Researcher: The target is an MmcQ-like protein from Bacillota, possibly a single domain of it.

Target sequence: MLELRQYCLDKKGAAEDFPFGEDIHVMKVGGKMFALLATGENGLQISLKCEPDLAETLRFQYQAIKPGYHLNKRHWNTVEVDGTVPEQELLSQIDLSYHLVFKGLPKAKQQLIHS

Starting nanobody, numbered sequentially along the chain: QVQLQESGGGLVQAGGSLRLSCAASGHTSSIYIMGWFRQAPGKEREFVGAINLGDGSTSYADSVKDRFTISRDNAKNTVYLEMNNLKPEDTAVYYCAATEEEGSLELLPYLDSYWGQGTQVTVSS

Predicted structure:
Amino acid sequence: MLELRQYCLDKKGAAEDFPFGEDIHVMKVGGKMFALLATGENGLQISLKCEPDLAETLRFQYQAIKPGYHLNKRHWNTVEVDGTVPEQELLSQIDLSYHLVFKGLPKAKQQLIHS
Amino acid sequence: QVQLQESGGGLVQAGGSLRLSCAASGHTSSIYIMGWFRQAPGKEREFVGAINLGDGSTSYADSVKDRFTISRDNAKNTVYLEMNNLKPEDTAVYYCAATEEEGSLELLPYLDSYWGQGTQVTVSS
Repeated sequence: MLELRQYCLDKKGAAEDFPFGEDIHVMKVGGKMFALLATGENGLQISLKCEPDLAETLRFQYQAIKPGYHLNKRHWNTVEVDGTVPEQELLSQIDLSYHLVFKGLPKAKQQLIHS
Repeated sequence: QVQLQESGGGLVQAGGSLRLSCAASGHTSSIYIMGWFRQAPGKEREFVGAINLGDGSTSYADSVKDRFTISRDNAKNTVYLEMNNLKPEDTAVYYCAATEEEGSLELLPYLDSYWGQGTQVTVSS
């Protein structure tokens, strides 16, 4: 939780919110979610935005990667952080999610965050 | 592609009631959640409430809980916001939002949405 949480928060303009109470962390940029961190039955989970084709490819490649829990399953994956997904891959998926969400913000908001 | 049109705004005295409507058109079969936001002059746009079009469940911001009710018509193309016991603090432009994201209702403020043009609600003291 803490290492992934901090990695998310180190992203430029990243902020944290708790719409479900303190046990679920919503990581946002410009008010829009790019990561959701929660503890599930089998340990830490992180939900991330992804391009639809890549999201399906990742689910095929990794048993620990599943359709986004309570999210749009075309654009979101939920990753069980159980060690079977390499750390480098997980950080890359966080970077991608942040990028996709940031680029979807209005240009004025992107500029405010960038500065 | 989805278009949203709000209606029903206006001037009302404190303690009064008003019902807003949001009509959706276009590819509406892909919409999972519809909701309402508002923006008062000089303030950030804030979440008011949302409804899941599949199971009819609703969620509301604490500031309007017990005073506002979200409902939908049988065709699921129109969502209503019934506002009761209105206060001057409720004065704002009210926006309808819709998302193709399946998420929990509490996530609507954090998800990408289609937006309407807004309808003005003014509550006089």

Modeller: Every structure and binding outcome here comes from prediction, not measurement.

Researcher: Can I order the nanobody with p.Leu107Val without worrying about losing binding?

Modeller: No, predicted binding drops. Leu107, in the binder's CDR3 loop, rests against the target's Phe20, Met33 and Leu36. With valine, no reliable pose emerges. Valine is also hydrophobic, but it is shorter and branches next to the backbone, so it may not reach across this patch. The starting design remains the reference.

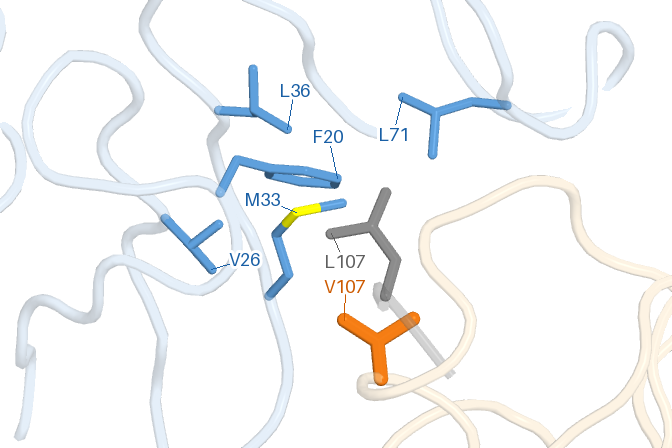
The p.Leu107Val change laid onto the reference pose near target Phe20, Met33 and Leu36, with the old side chain gray, the new one orange and target residues blue. These views use one predicted model apiece and draw its polar contacts as dashes; the description keeps to bonds found in a majority of the models.

Researcher: After p.Ser104Asp, how well does it bind?

Modeller: Probably less well than before. Ser104, also in CDR3, touches the target's Phe20, whereas the aspartate variant has no dependable placement. A negative charge is plausibly costly to bury beside that nonpolar ring.

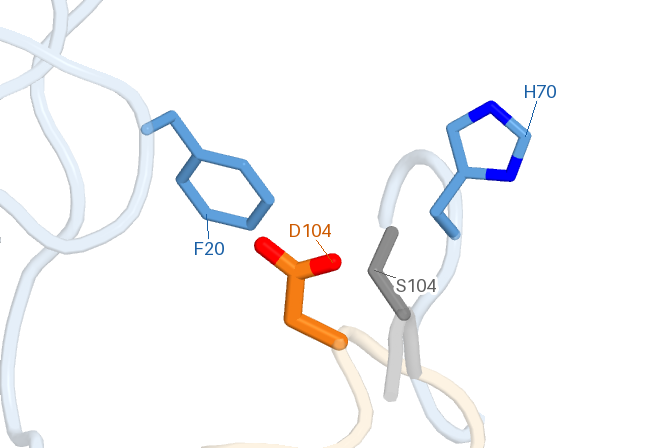
The p.Ser104Asp change laid onto the reference pose beside target Phe20 and His70.

Researcher: Do p.Gly103Phe and p.Leu107Tyr together strengthen binding?

Modeller: No, predicted binding gets much weaker. The binder's Gly103 only grazes the target's His70 and Leu71, and Leu107 covers the hydrophobic patch. With both replaced, the pose is uncertain. The rings may crowd the loop, but neither change can be blamed individually.

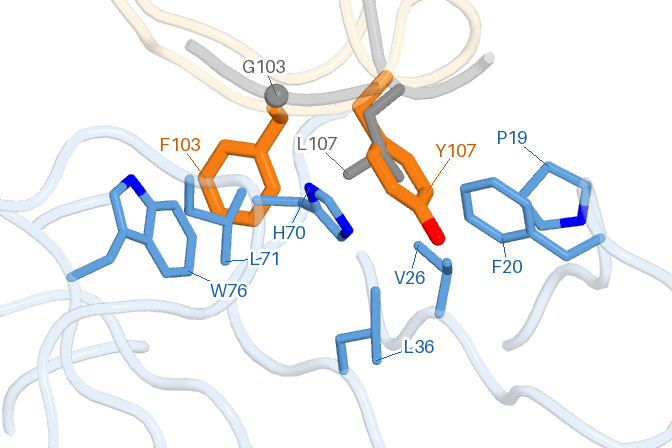
The p.Gly103Phe and p.Leu107Tyr changes laid onto the reference pose near target Phe20, Leu36, His70 and Leu71.

Researcher: Will the target be bound less tightly after p.Ser104Tyr and p.Leu111Phe?

Modeller: No, more tightly, according to the prediction. Tyr104 keeps serine's contact with the target's Phe20, extends to Tyr69 and His70, and forms a backbone-to-backbone hydrogen bond with His70. Further along CDR3, Phe111 retains leucine's backbone hydrogen bond to the target's Lys32 and also leans on Leu71. Both rings seem to cover surface that was going unused, though this trial cannot divide the credit. This design becomes the reference.

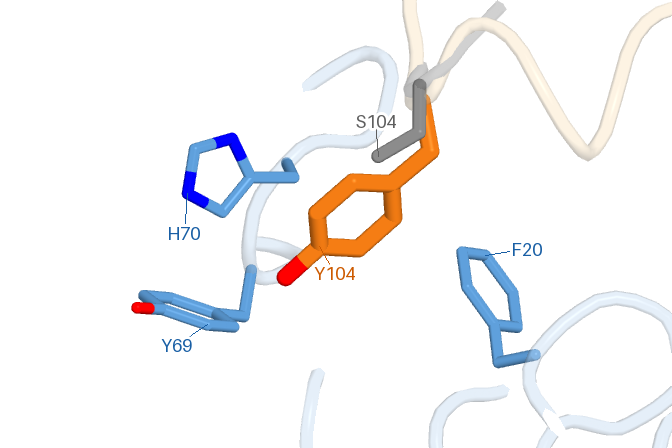
The p.Ser104Tyr change with target Phe20, Tyr69 and His70.

Researcher: What happens to binding if we go with p.Glu102Arg and p.Glu106Ala?

Modeller: It is predicted to weaken. In CDR3, Glu102 lies against the target's Asn72 and Glu106 against Phe20. Arg102 instead makes a backbone hydrogen bond with Asn72, while Ala106 just brushes His70.

The pose also shifts. The binder's Leu105 picks up Phe20 and a backbone bond with His70, but Tyr104 loses Phe20, and Leu107 loses Phe20 and Met33. The binder's Glu44 ends up near the target's Asp17, a like charge. That looks like a poor exchange, whichever change causes it, so the reference stands.

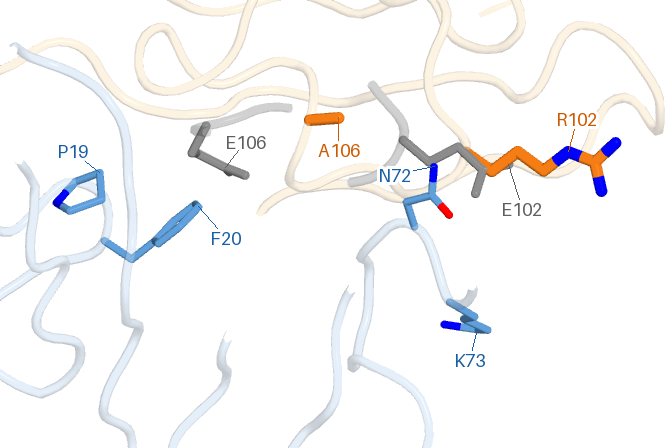
The p.Glu102Arg and p.Glu106Ala changes with target Pro19, Phe20, Asn72 and Lys73.

Researcher: Can I order p.Tyr110Ile without risking binding?

Modeller: No, binding likely drops sharply. Tyr110 in CDR3 hydrogen-bonds to the target's Asp17, nestles against Asp17, Pro19, Val26, Lys28 and Met33, and pairs its backbone with Met33. The isoleucine variant finds no convincing pose. Isoleucine offers neither a broad ring nor a hydroxyl, and this mixed polar and nonpolar site probably suits both.

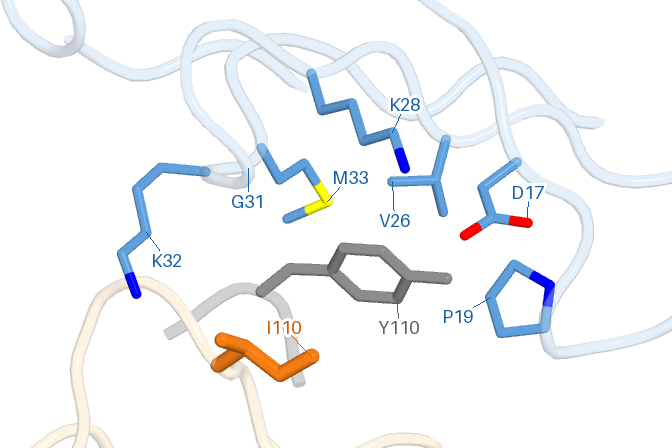
The p.Tyr110Ile change laid onto the reference pose among target Asp17, Pro19, Val26, Lys28 and Met33.

Researcher: How well does it bind after p.Tyr110Arg and p.Phe111Tyr?

Modeller: Probably far less well. The reference has Tyr110 in that site and Phe111 against the target's Leu71, but this variant cannot be placed reliably. Arginine could in principle pair with the target's Asp17, yet it would also bring positive charge near Lys28. Losing the ring at 110 may be explanation enough, leaving the effect of Tyr111 unknown.

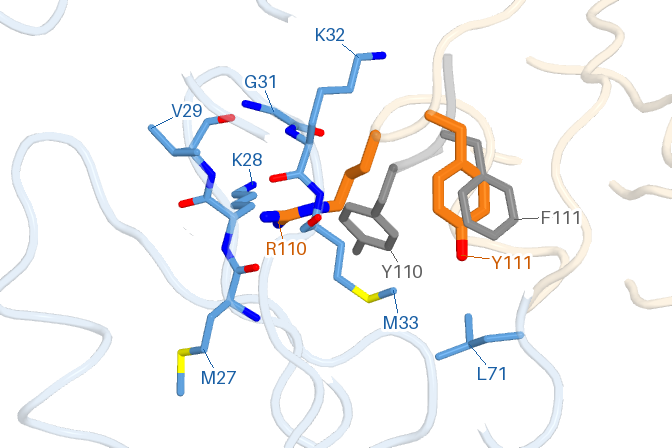
The p.Tyr110Arg and p.Phe111Tyr changes laid onto the reference pose near target Lys28, Lys32, Met33 and Leu71.

Researcher: Does p.Glu102Gly strengthen binding?

Modeller: Yes, it strengthens predicted binding. Glycine gives up glutamate's packing against the target's Asn72 and only skims His70, Leu71 and Asn72. The gains come elsewhere. The binder's Tyr32, in CDR1, now meets Asn72, Glu100 makes a backbone hydrogen bond to Asn72, and Glu101 forms a salt bridge with the target's Lys49. Glycine's small size and backbone freedom may let its neighbours settle closer. This is the new reference.

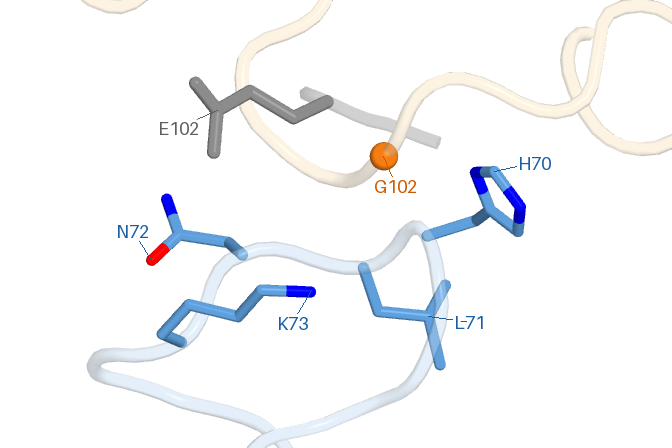
The p.Glu102Gly change with target His70, Leu71, Asn72 and Lys73.

Researcher: Will the target be bound less tightly after p.Tyr110Glu?

Modeller: Yes, much less tightly in the prediction, with no trustworthy pose. Glutamate would put a negative charge where tyrosine hydrogen-bonds to the target's acidic Asp17. It also lacks a ring to cover Pro19, Val26 and Met33, and any attraction to Lys28 apparently cannot compensate.

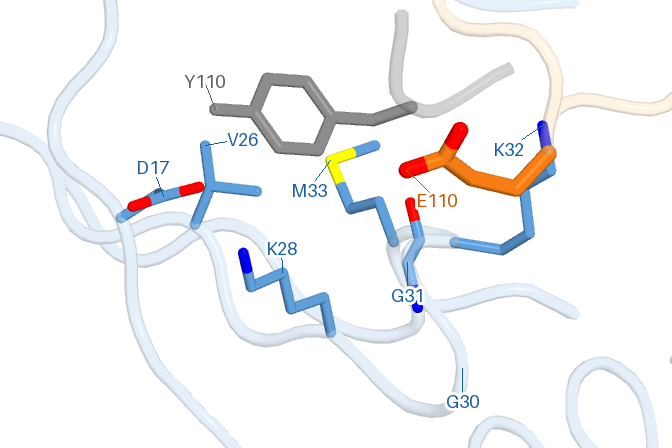
The p.Tyr110Glu change laid onto the reference pose near target Asp17, Val26, Lys28 and Met33.

Researcher: What happens if we go with p.Tyr104Asp and p.Leu107Lys?

Modeller: Predicted binding gets far weaker. In the reference, Tyr104 contacts the target's Phe20 and His70, and Leu107 contacts Phe20, Met33 and Leu36. The variant has no clear binding position. Both changes bring charge to a largely nonpolar surface, where shedding water is probably expensive, though their shares cannot be separated.

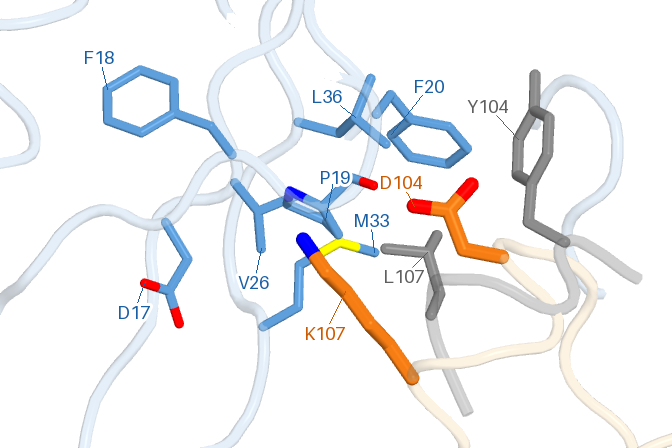
The p.Tyr104Asp and p.Leu107Lys changes laid onto the reference pose near target Phe20, Met33 and Leu36.

Researcher: Can I order p.Leu107Trp with p.Tyr110Asn and expect to keep binding?

Modeller: No, binding likely falls a long way. Leu107 and Tyr110 both bear on the target's Met33, and replacing them leaves the pose unresolved. Tryptophan may be too bulky for leucine's place, while asparagine can hydrogen-bond but lacks tyrosine's reach and surface. Either could be responsible.

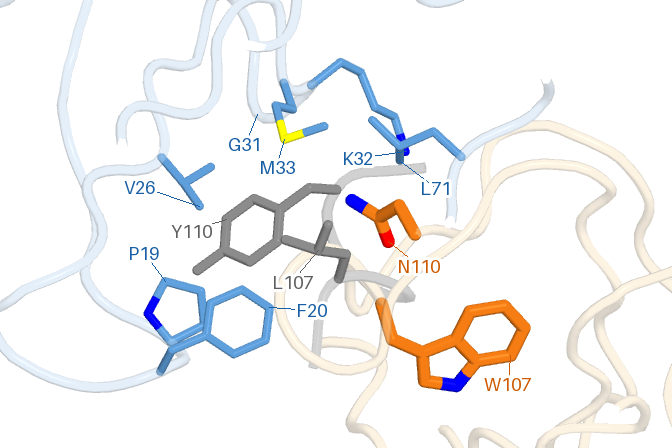
The p.Leu107Trp and p.Tyr110Asn changes laid onto the reference pose near target Pro19, Phe20, Val26 and Met33.

Researcher: After p.Glu101Arg and p.Leu107Trp, how well does it bind?

Modeller: Probably much less well. Glu101 in CDR3 has the salt bridge with the target's Lys49, a hydrogen bond to Trp76 and a backbone pairing with Asn72. The variant yields no credible pose. Arginine would turn attraction to Lys49 into repulsion, and tryptophan again displaces leucine from the hydrophobic patch. Neither change is tested alone here.

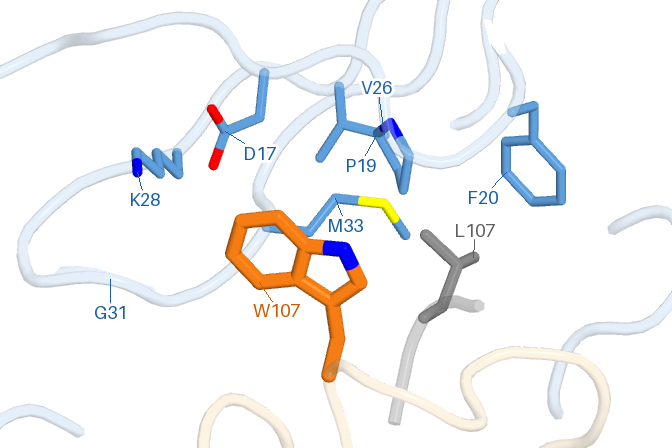
The p.Leu107Trp change laid onto the reference pose near target Pro19, Phe20, Val26 and Met33.

Researcher: Does p.Gly102Met make binding stronger?

Modeller: No, predicted binding gets much weaker. Like glycine, methionine makes only glancing contact with the target's His70, Leu71 and Asn72, and the binder's Glu100 loses its backbone hydrogen bond to Asn72. That small difference does not fully explain so large a drop. Since glycine also beats glutamate here, the loop may need its flexibility or lack of bulk.

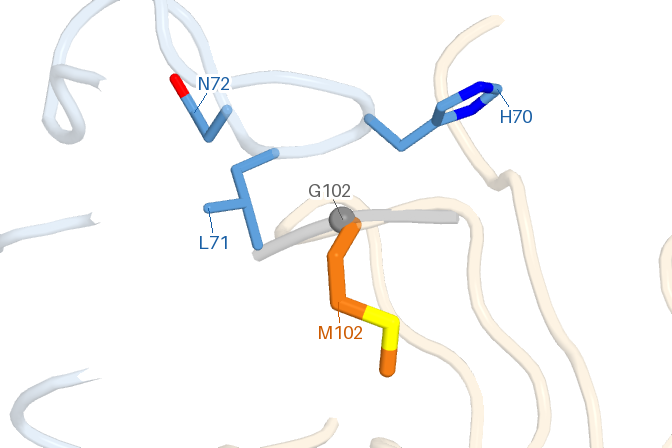
The p.Gly102Met change with target His70, Leu71 and Asn72.

Researcher: Will the target be held less tightly after p.Glu106Leu?

Modeller: No, about equally tightly, as modelled. Leucine lies against the target's Pro19 and Phe20 just as glutamate does, and the binder's Tyr104 gains contact with Tyr69. Glutamate's carbon stem may already supply the useful packing, making its charge dispensable. With no clear gain, the reference keeps Glu106.

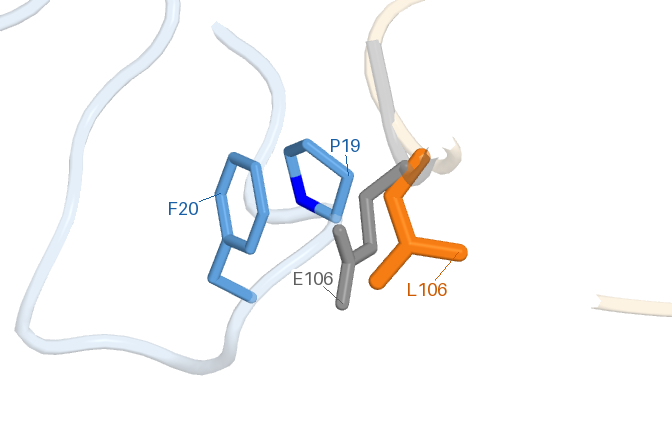
The p.Glu106Leu change with target Pro19 and Phe20.

Researcher: What happens to binding with p.Gly103Asn and p.Tyr104Leu?

Modeller: It is expected to weaken greatly. In the reference, Gly103 pairs its backbone with the target's His70, and Tyr104 sits against Phe20 and His70. The variant gives no reliable pose. A side chain at 103 might disturb that close backbone approach, and leucine lacks a flat aromatic face, but these effects remain entangled.

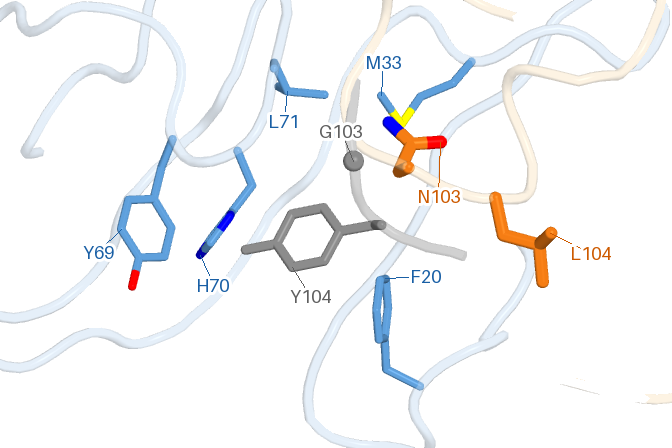
The p.Gly103Asn and p.Tyr104Leu changes laid onto the reference pose near target Phe20, Tyr69 and His70.

Researcher: Can I order p.Tyr104Ser without worrying about binding?

Modeller: No, binding likely drops steeply. Restoring the starting serine keeps contact with the target's Phe20 but loses His70, and the binder's Glu106 comes away from Pro19. As a lone change, this shows that Tyr104 matters in the current reference, probably because its ring spans Phe20 and His70.

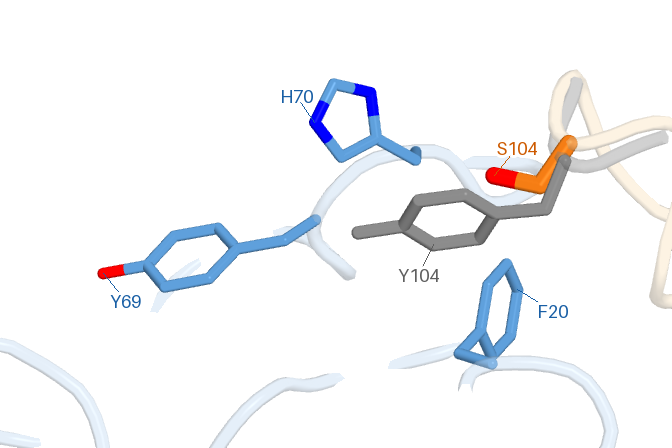
The p.Tyr104Ser change with target Phe20, Tyr69 and His70.

Researcher: How well does it bind after p.Glu100Arg?

Modeller: Probably less well than before. Glu100 in CDR3 has a backbone hydrogen bond to the target's Asn72, whereas arginine makes no lasting contact, and the pose moves. The binder's Tyr32 loses Asn72, and Glu101 loses both its Lys49 salt bridge and its Asn72 backbone bond. Tyr104 and Leu105 gain backbone bonds with His70, and Leu105 reaches Phe20, but apparently that is not enough. Glu100 may help by positioning the loop.

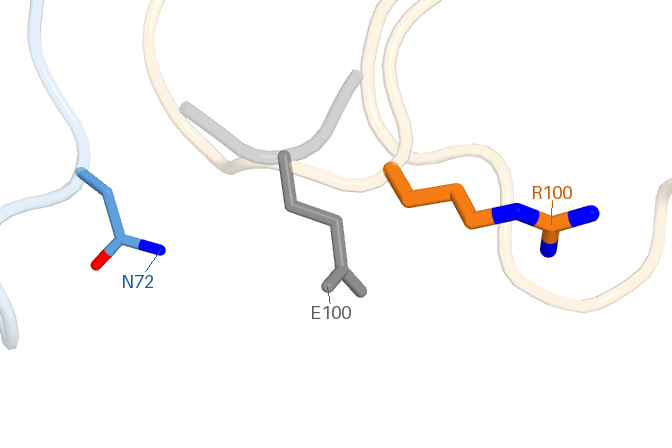
The p.Glu100Arg change with target Asn72.

Researcher: Do p.Tyr104Phe and p.Asp112Glu strengthen binding?

Modeller: Yes, predicted binding improves. Phe104 keeps the target's Phe20 and His70 and adds Tyr69, so tyrosine's hydroxyl appears unnecessary. At CDR3 position 112, aspartate lightly touches the target's Lys32 and Lys49, while glutamate lightly touches Lys32 and the target's own Gly104. The binder's Pro109 gains a backbone hydrogen bond to Lys32, and Glu106 loses Pro19. Either change could contribute, and both enter the reference.

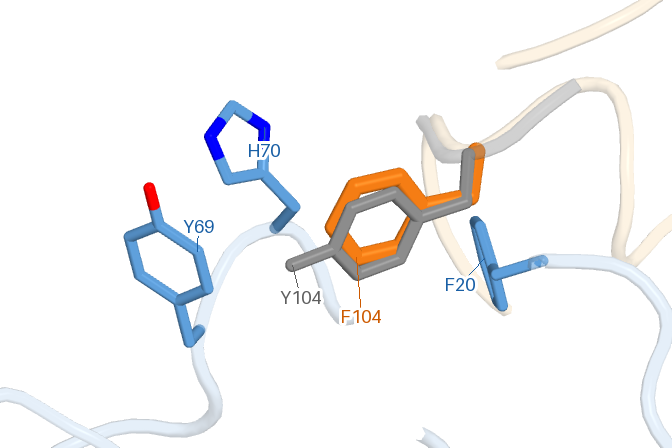
The p.Tyr104Phe change with target Phe20, Tyr69 and His70.

Researcher: Which design comes out best overall?

Modeller: This last one, carrying p.Glu102Gly, p.Ser104Phe, p.Leu111Phe and p.Asp112Glu relative to the start. Its predicted binding is far better than the starting design's, and its interface is modelled with confidence.

Final sequence: QVQLQESGGGLVQAGGSLRLSCAASGHTSSIYIMGWFRQAPGKEREFVGAINLGDGSTSYADSVKDRFTISRDNAKNTVYLEMNNLKPEDTAVYYCAATEEGGFLELLPYFESYWGQGTQVTVSS

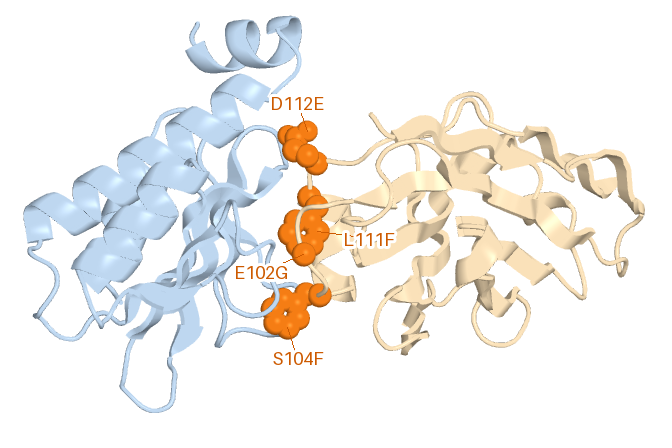
The whole final complex, with the target pale blue, the binder pale orange and side chains that differ from the start as orange spheres.

Researcher: What does this target want from a binder?

Modeller: The predictions favor an interface carried by CDR3, with a hydrophobic centre. That means an aromatic ring at binder position 104, against the target's Phe20, Tyr69 and His70, and leucine at 107, over Phe20, Met33 and Leu36. Tyrosine at 110 supplies both broad packing and a hydrogen bond to Asp17. Phenylalanine at 111 reaches the target's Leu71, although its benefit, like that of Glu112, is never isolated.

Along the target's His70 to Asn72 loop, they favor glycine at binder position 102 and keeping Glu100. Gly103, for its backbone pairing, and Glu101, facing the target's Lys49, also look worth keeping, though each is only replaced alongside another change. Position 106 accepts glutamate or leucine.

The predictions argue against replacing Tyr110, shortening Leu107, putting serine or aspartate at 104, long side chains at 102, and arginine at 100. On the less direct evidence of paired changes, they also discourage large rings or charge at 107.